# Tuning an antibody Fv against a DUF2958 protein

The target is a DUF2958 domain-containing protein from Cupriavidus basilensis: MENKLHTQLLQKMAGYPLGSQAEANDPVVVAKLLDVAGSATWWLTEYDPEDRIGFCYVTGLAYDEWGTVSIDELFEMWMTFATDPRRNVWRVQTTKPGIGTPRIELDRSFEPKLFSEVKAMVAKYALRASNAV

The starting antibody has these variable domains: VH: EVQLVESGGGLVQPGGSLRLSCAASGFEFDLFNIHWVRQAPGKGLEWVAAIDTGNGRTYYADSVKGRFTISADTSKNTAYLQMNSLRAEDTAVYYCSRARGSLPPEVWGQGTLVTVSS VL: DIQMTQSPSSLSASVGDRVTITCRASQDIKSLLAWYQQKPGKAPKLLIYSATTLQSGVPSRFSGSRSGTDFTLTISSLQPEDFATYYCQQYYSYPWTFGQGTKVEIK

The predicted pose of the binder on its target:
Amino acid sequence: MENKLHTQLLQKMAGYPLGSQAEANDPVVVAKLLDVAGSATWWLTEYDPEDRIGFCYVTGLAYDEWGTVSIDELFEMWMTFATDPRRNVWRVQTTKPGIGTPRIELDRSFEPKLFSEVKAMVAKYALRASNAV
Amino acid sequence: EVQLVESGGGLVQPGGSLRLSCAASGFEFDLFNIHWVRQAPGKGLEWVAAIDTGNGRTYYADSVKGRFTISADTSKNTAYLQMNSLRAEDTAVYYCSRARGSLPPEVWGQGTLVTVSS
Amino acid sequence: DIQMTQSPSSLSASVGDRVTITCRASQDIKSLLAWYQQKPGKAPKLLIYSATTLQSGVPSRFSGSRSGTDFTLTISSLQPEDFATYYCQQYYSYPWTFGQGTKVEIK
Repeated sequence: MENKLHTQLLQKMAGYPLGSQAEANDPVVVAKLLDVAGSATWWLTEYDPEDRIGFCYVTGLAYDEWGTVSIDELFEMWMTFATDPRRNVWRVQTTKPGIGTPRIELDRSFEPKLFSEVKAMVAKYALRASNAV
Repeated sequence: EVQLVESGGGLVQPGGSLRLSCAASGFEFDLFNIHWVRQAPGKGLEWVAAIDTGNGRTYYADSVKGRFTISADTSKNTAYLQMNSLRAEDTAVYYCSRARGSLPPEVWGQGTLVTVSS
Repeated sequence: DIQMTQSPSSLSASVGDRVTITCRASQDIKSLLAWYQQKPGKAPKLLIYSATTLQSGVPSRFSGSRSGTDFTLTISSLQPEDFATYYCQQYYSYPWTFGQGTKVEIK
């Protein structure tokens, strides 16, 4: 099975090899990956296409932090929807590749922007969420 | 002008304590990890500890776990290494350095000497 | 813990020589390897990260390569200012570990 995330990042992240923005005080976030069934977001600044490792700021998990992520591991996360008969609602079930739909997606509408802008957006979104239902 | 300046080194007896400081300037302190790396006289480099200054997570080498504590005060742009129960093998020049997340350190201080001797 | 085995421990070379230093990881670390230069009495200076990427301001005579778990630092034409000790370092996982160093003497 072809890793569609890798194919997309190979084009999107050209010119941004791993470590290429290590000295920048305010690096450019080039791509955004998101968990469509959860809250995690990977804000990528650099990509190594050989090892398929992204360098990113991660939000929506226990910590907001810089780190590396395996694109192969992200691509292995798939899902289906199943009905919970006691609640009459759909629930996400994690599956293996090829069963259901990929859980991690590239946000195709994301335009590159400075990390400082991303951090401000994330803080503003967190404030709105705490104030809304 | 990104700078890191270590201080607090000196002579201490075995079993003693010492607190090192790493004063940072010229960058957004809470966006980088701070590392301590040491070098015994005439020897190679040994990684000691790290802190993510943005979220407070800490990491330690096995040789210092339970004896050393890394911390940071973002209001002062300063990281600290509290060293307790010091041993002769802790004698080294201690460098602080910064790195973006898990990337390798690209800026280093000039080091502070810690000598543990009776 | 990931062990980094660096060789040789020391070497002597003439100005203009091609110098190669090797580093072997005890397990797969992907390309998450850095090279440092350290001159006597000074802090280490980052030369290369991600196995092959040259740090800004580092002369192009320095290059890095990877074959599996074997990594090399090459100085294509040794200059007098390249007298130093060189260290490899893995940053694949904590604890971070360094090779024992290679002292390059110019003769």

Numbering is sequential along each chain. H: and L: mark the heavy and light chains, and unprefixed residues belong to the target. The site spans loops (including Leu18 to Pro27 and Ala62 to Asp64), strands (including Phe55, Glu65, Trp66 and Thr68) and helical residues around Phe115. Every structure and binding effect here is a model's prediction, not an experimental finding.

## H:S102D

Is H:S102D expected to keep, gain or lose binding? It is likely to gain, and becomes the running best.

In CDR-H3, serine only grazes Phe55, Trp66, Gly67 and Thr68. Aspartate reaches farther and hydrogen-bonds to Thr68, a plausible source of the gain. Elsewhere, H:Glu28 engages Asn25, while L:Tyr49 loses its bond to Gly19.

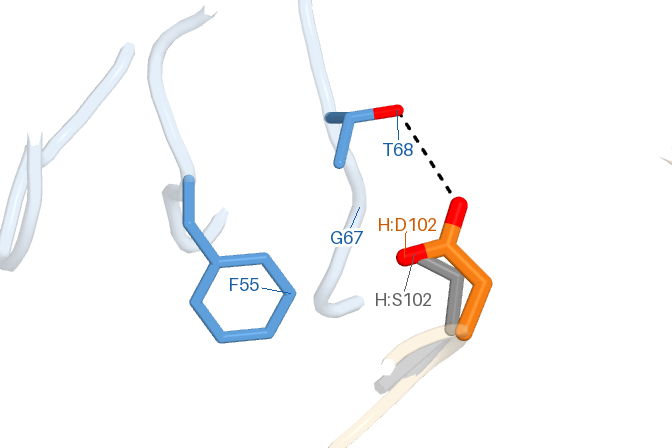
H:S102D beside Phe55, Gly67 and Thr68, with the old side chain gray, the new one orange and target residues blue. Only one of the repeated predictions is pictured each time, with dashes for its possible hydrogen bonds; the text counts only contacts that most of the models share.

## H:E106R and L:S31I

True or false: H:E106R with L:S31I is predicted to favor binding? True, and both changes carry forward.

In CDR-H3, arginine replaces an acid lying against Glu23, probably easing repulsion, and bonds to the Gly19 backbone. In CDR-L1, isoleucine gives up serine's side-chain bond to Asp51, keeps the backbone bond, and packs against Leu18 and Asp48. Either change could account for the gain.

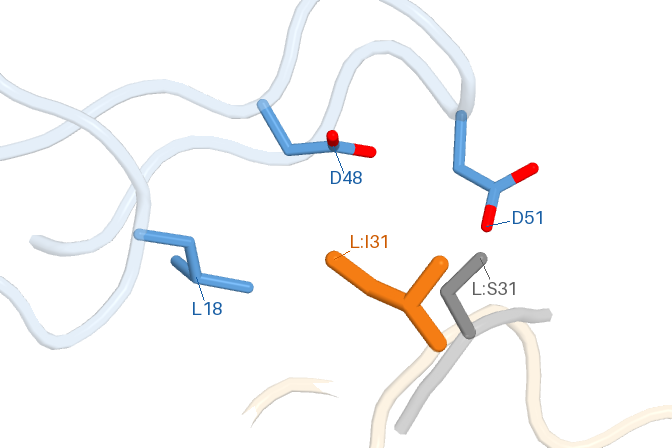
L:S31I with Leu18, Asp48 and Asp51.

## H:N55D

Does H:N55D make a better, worse or equivalent predicted binder? A far worse one.

This CDR-H2 asparagine rests on Tyr63 and hydrogen-bonds to the Asp64 backbone. Aspartate keeps the packing but loses the bond and brings negative charge near Glu65. Since the shapes are so similar, the chemistry is the likely problem.

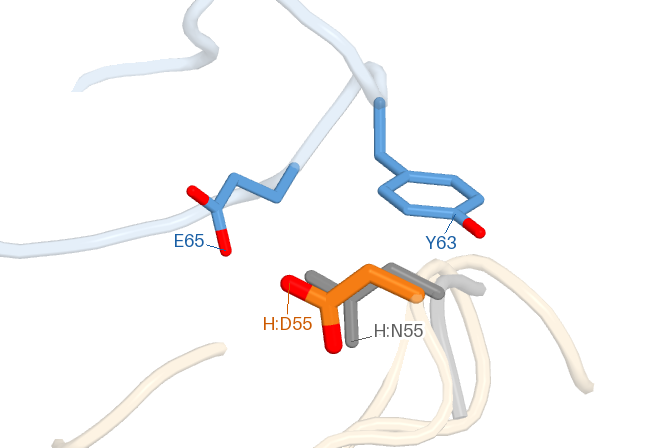
H:N55D near Tyr63 and Glu65, with the old binder laid onto the new pose.

## H:N55T and H:L103Y

Is the candidate with H:N55T and H:L103Y a poorer predicted binder than the running best? Yes, far poorer.

Threonine loses the Tyr63 packing and only brushes Asp64. In CDR-H3, leucine rests on Phe55; tyrosine also reaches Leu18 and Ala22 and hydrogen-bonds to Gly19 and Glu46. Meanwhile, H:Arg106 and L:Ser50 lose their bonds to that same target loop. Added contacts need not mean improvement, though neither change can be blamed alone.

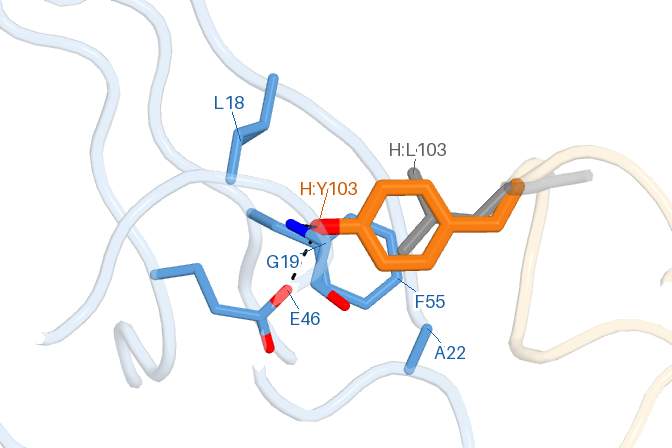
H:L103Y among Leu18, Gly19, Ala22, Glu46 and Phe55.

## H:R57F and H:Y59H

Should we expect H:R57F with H:Y59H to keep, gain or lose binding? It is likely to lose.

In CDR-H2, arginine lies against Tyr63 and forms a salt bridge with Glu65, which the tyrosine grazes. Neither replacement holds a steady contact. The lost charge pair is a reasonable suspect, though it is not tested separately.

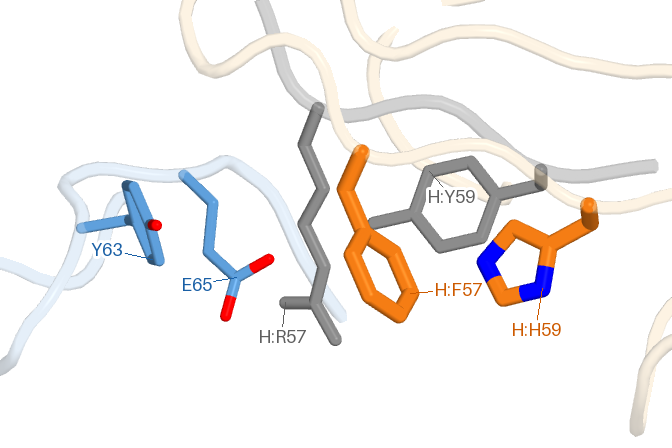
H:R57F and H:Y59H near Tyr63 and Glu65.

## H:D52G and H:N55F

Would H:D52G with H:N55F favor binding in the model? No, predicted binding is about unchanged, and the running best stands.

Glycine removes a CDR-H2 acid close to Glu65, and H:Tyr59 gains a bond to that residue. Phenylalanine gives up asparagine's contacts with Tyr63 and Asp64 without settling on the target. Relief of repulsion may offset the lost contacts.

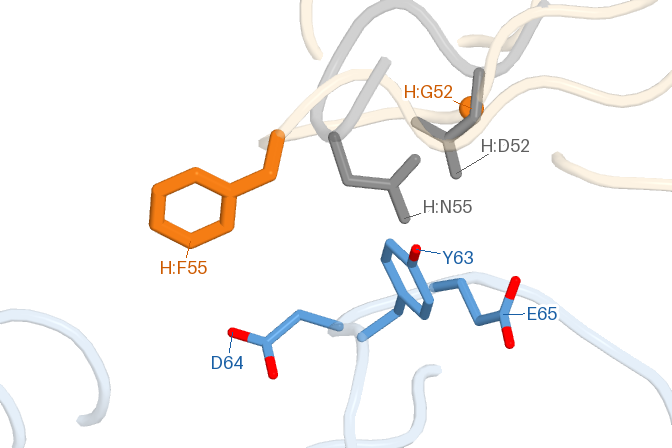
H:N55F and H:D52G near Tyr63, Asp64 and Glu65.

## H:R106F

How is H:R106F predicted to bind: better, worse or equivalently? About equivalently, so arginine stays.

The ring loses arginine's bond to the Gly19 backbone but packs against Ala22 and Glu23. Positive charge appears dispensable here if the side chain still covers this loop.

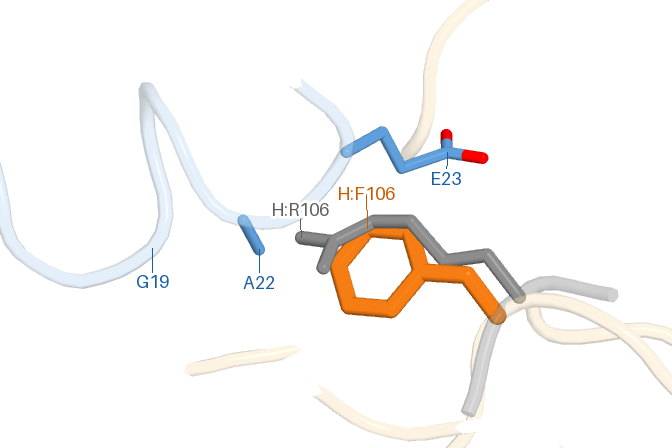
H:R106F beside Gly19, Ala22 and Glu23.

## H:R100I

Is H:R100I expected to be a poorer binder than the running best? Yes, it is poorer.

This CDR-H3 arginine packs against Ala22, Pro27, Phe55 and Trp66 and hydrogen-bonds to the Ala24 backbone. Isoleucine keeps those packing partners but cannot make the bond, and other contacts shift. The spot seems to favor a long side chain with a polar tip.

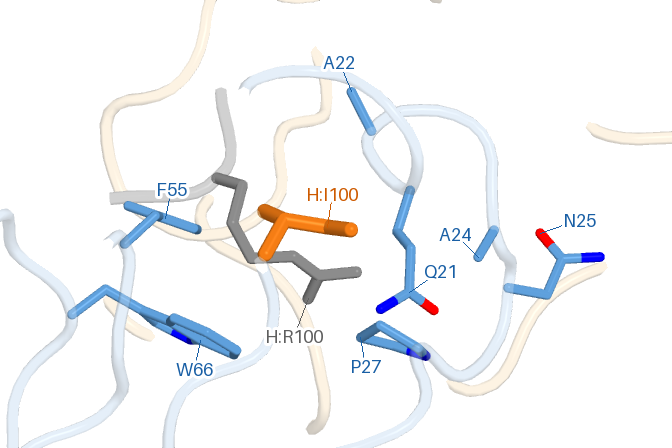
H:R100I among Gln21, Ala22, Ala24, Asn25, Pro27, Phe55 and Trp66.

## H:G101L and H:D102S

Are H:G101L and H:D102S together expected to keep, gain or lose binding? They are likely to lose a great deal.

Both CDR-H3 residues touch the target only lightly around Phe55 in the running best. The candidate cannot be placed reliably, so contacts offer no explanation. Serine is tolerated in the starting design, which hints that leucine crowds the loop or restricts a bend glycine allows.

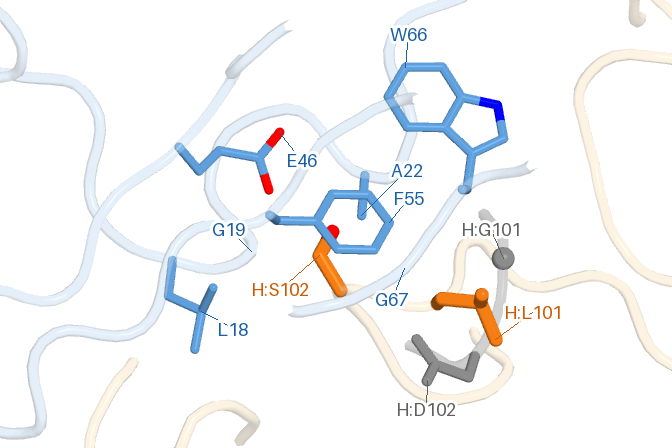
H:D102S and H:G101L near Gly19, Phe55 and Trp66, with the variant laid onto the earlier design's pose.

## H:F27Q and H:R106N

True or false: H:F27Q with H:R106N would favor predicted binding? False; the pair strongly disfavors it.

In CDR-H1, glutamine grazes Asn25 just as phenylalanine does. Asparagine loses arginine's Gly19 bond and scarcely reaches Ala22 and Glu23. It may be too short, or removing the phenylalanine may unsettle CDR-H1.

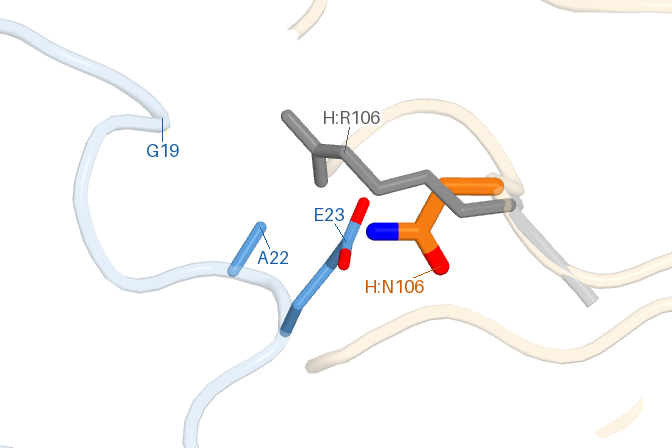
H:R106N beside Gly19, Ala22 and Glu23.

## H:F32S and H:R106H

Do H:F32S and H:R106H give a better, worse or equivalent predicted binder? A much worse one.

The CDR-H1 phenylalanine lightly touches Ala22 and Ala24, while arginine engages Gly19 and Glu23. No dependable pose emerges for the candidate. Both changes shrink side chains facing one target loop, but the cause remains uncertain.

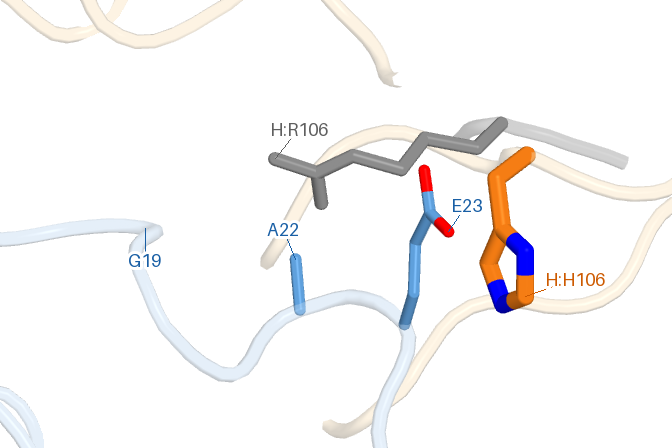
H:R106H near Gly19, Ala22 and Glu23.

## H:N55F and L:W96L

Is the candidate with H:N55F and L:W96L a poorer predicted binder? No, it is better, and becomes the running best.

Phenylalanine trades asparagine's backbone bond for packing against both Tyr63 and Asp64. H:Asp52 no longer sits close to Glu65, and CDR-H1 gains bonds to Asn25 and Lys119. In CDR-L3, neither tryptophan nor leucine steadily touches the target, so any effect is probably indirect. The ring makes no such contacts alongside H:D52G, so its fit seems to depend on its surroundings.

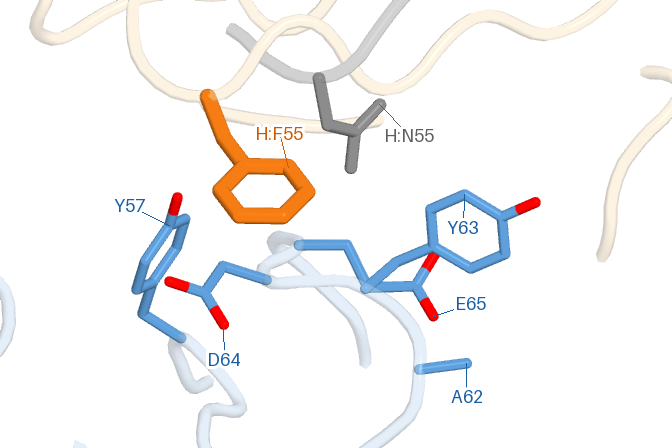
H:N55F among Tyr57, Ala62, Tyr63, Asp64 and Glu65.

## H:F55N and L:L32F

Is H:F55N with L:L32F expected to keep, gain or lose binding? It is likely to lose heavily.

Asparagine recovers the Asp64 backbone bond but loses the ring's packing, and H:Asp52 again lies near Glu65. In CDR-L1, phenylalanine keeps leucine's contact with Thr68 and adds Ile53, yet CDR-H1 contacts fall away. Either the lost ring or the added bulk could be responsible.

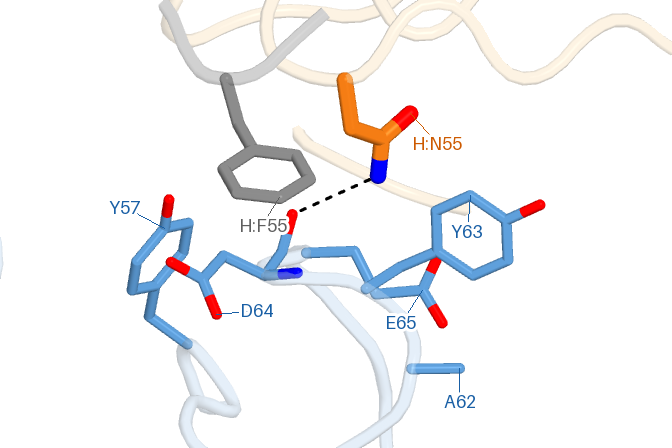
H:F55N among Tyr57, Ala62, Tyr63, Asp64 and Glu65.

## H:F55N and H:R100I

Relative to the running best, would H:F55N with H:R100I favor predicted binding? No, it would disfavor it.

Asparagine again exchanges packing for the Asp64 bond, and isoleucine again keeps arginine's packing without the Ala24 bond. H:Glu28 leaves Asn25 and approaches the like-charged Asp26. Since H:R100I is unfavorable alone, this says little about the asparagine.

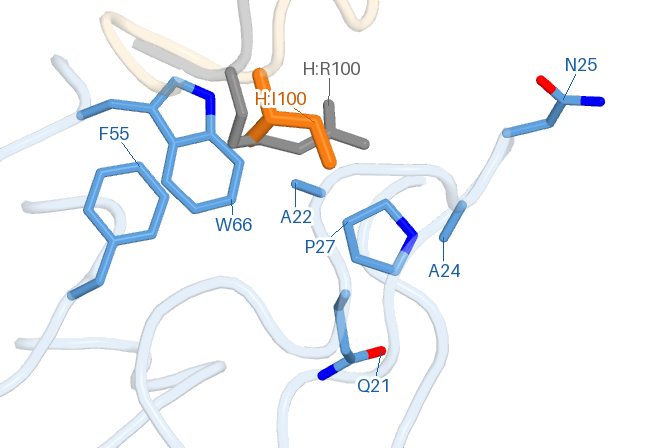
H:R100I among Gln21, Ala22, Ala24, Asn25, Pro27, Phe55 and Trp66.

## L:L32A

Is L:L32A a better, worse or equivalent binder in the model? A worse one.

Leucine packs against Thr68, whereas alanine makes no lasting contact. With nothing else changed, that small patch of packing appears to matter.

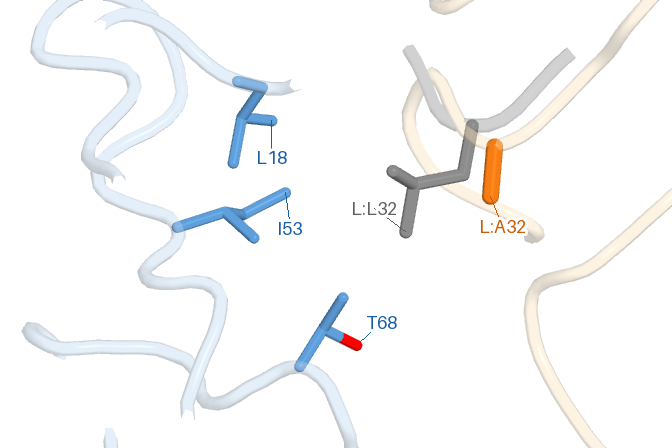
L:L32A near Leu18, Ile53 and Thr68.

## The resulting design

The overall best carries H:N55F, H:S102D, H:E106R, L:S31I and L:W96L, and is predicted to bind far better than the start, with a confidently modelled interface.

Its sequences are: VH: EVQLVESGGGLVQPGGSLRLSCAASGFEFDLFNIHWVRQAPGKGLEWVAAIDTGFGRTYYADSVKGRFTISADTSKNTAYLQMNSLRAEDTAVYYCSRARGDLPPRVWGQGTLVTVSS VL: DIQMTQSPSSLSASVGDRVTITCRASQDIKILLAWYQQKPGKAPKLLIYSATTLQSGVPSRFSGSRSGTDFTLTISSLQPEDFATYYCQQYYSYPLTFGQGTKVEIK

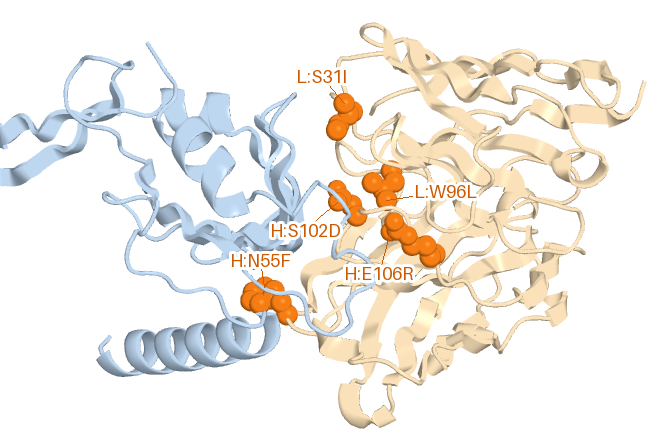
The final complex, with the target pale blue, the binder pale orange and side chains that differ from the start as orange spheres.

## What this target wants

The predictions favor positive residues facing the target's acids: H:Arg57 at Glu65, H:Arg98 and H:Arg106 at Glu23, and L:Arg66 at Asp51, although phenylalanine serves about as well as H:Arg106. At the center, they favor H:Arg100, which combines packing on Phe55 and Trp66 with a bond to the Ala24 backbone.

Around it, the favored designs place hydrophobic side chains: H:Leu31 on Phe115, H:Leu103 on Phe55, L:Ile31 on Leu18, L:Leu32 on Thr68 and, alongside L:Leu96, H:Phe55 on Tyr63. H:Asp102 is preferred to serine, although its Thr68 bond does not persist.

The clearest things to avoid are an acid at H:55, isoleucine at H:100 and alanine at L:32. Paired changes also counsel caution about enlarging H:Gly101, H:Leu103 or L:Leu32, shortening H:Arg106, or removing the CDR-H1 phenylalanines.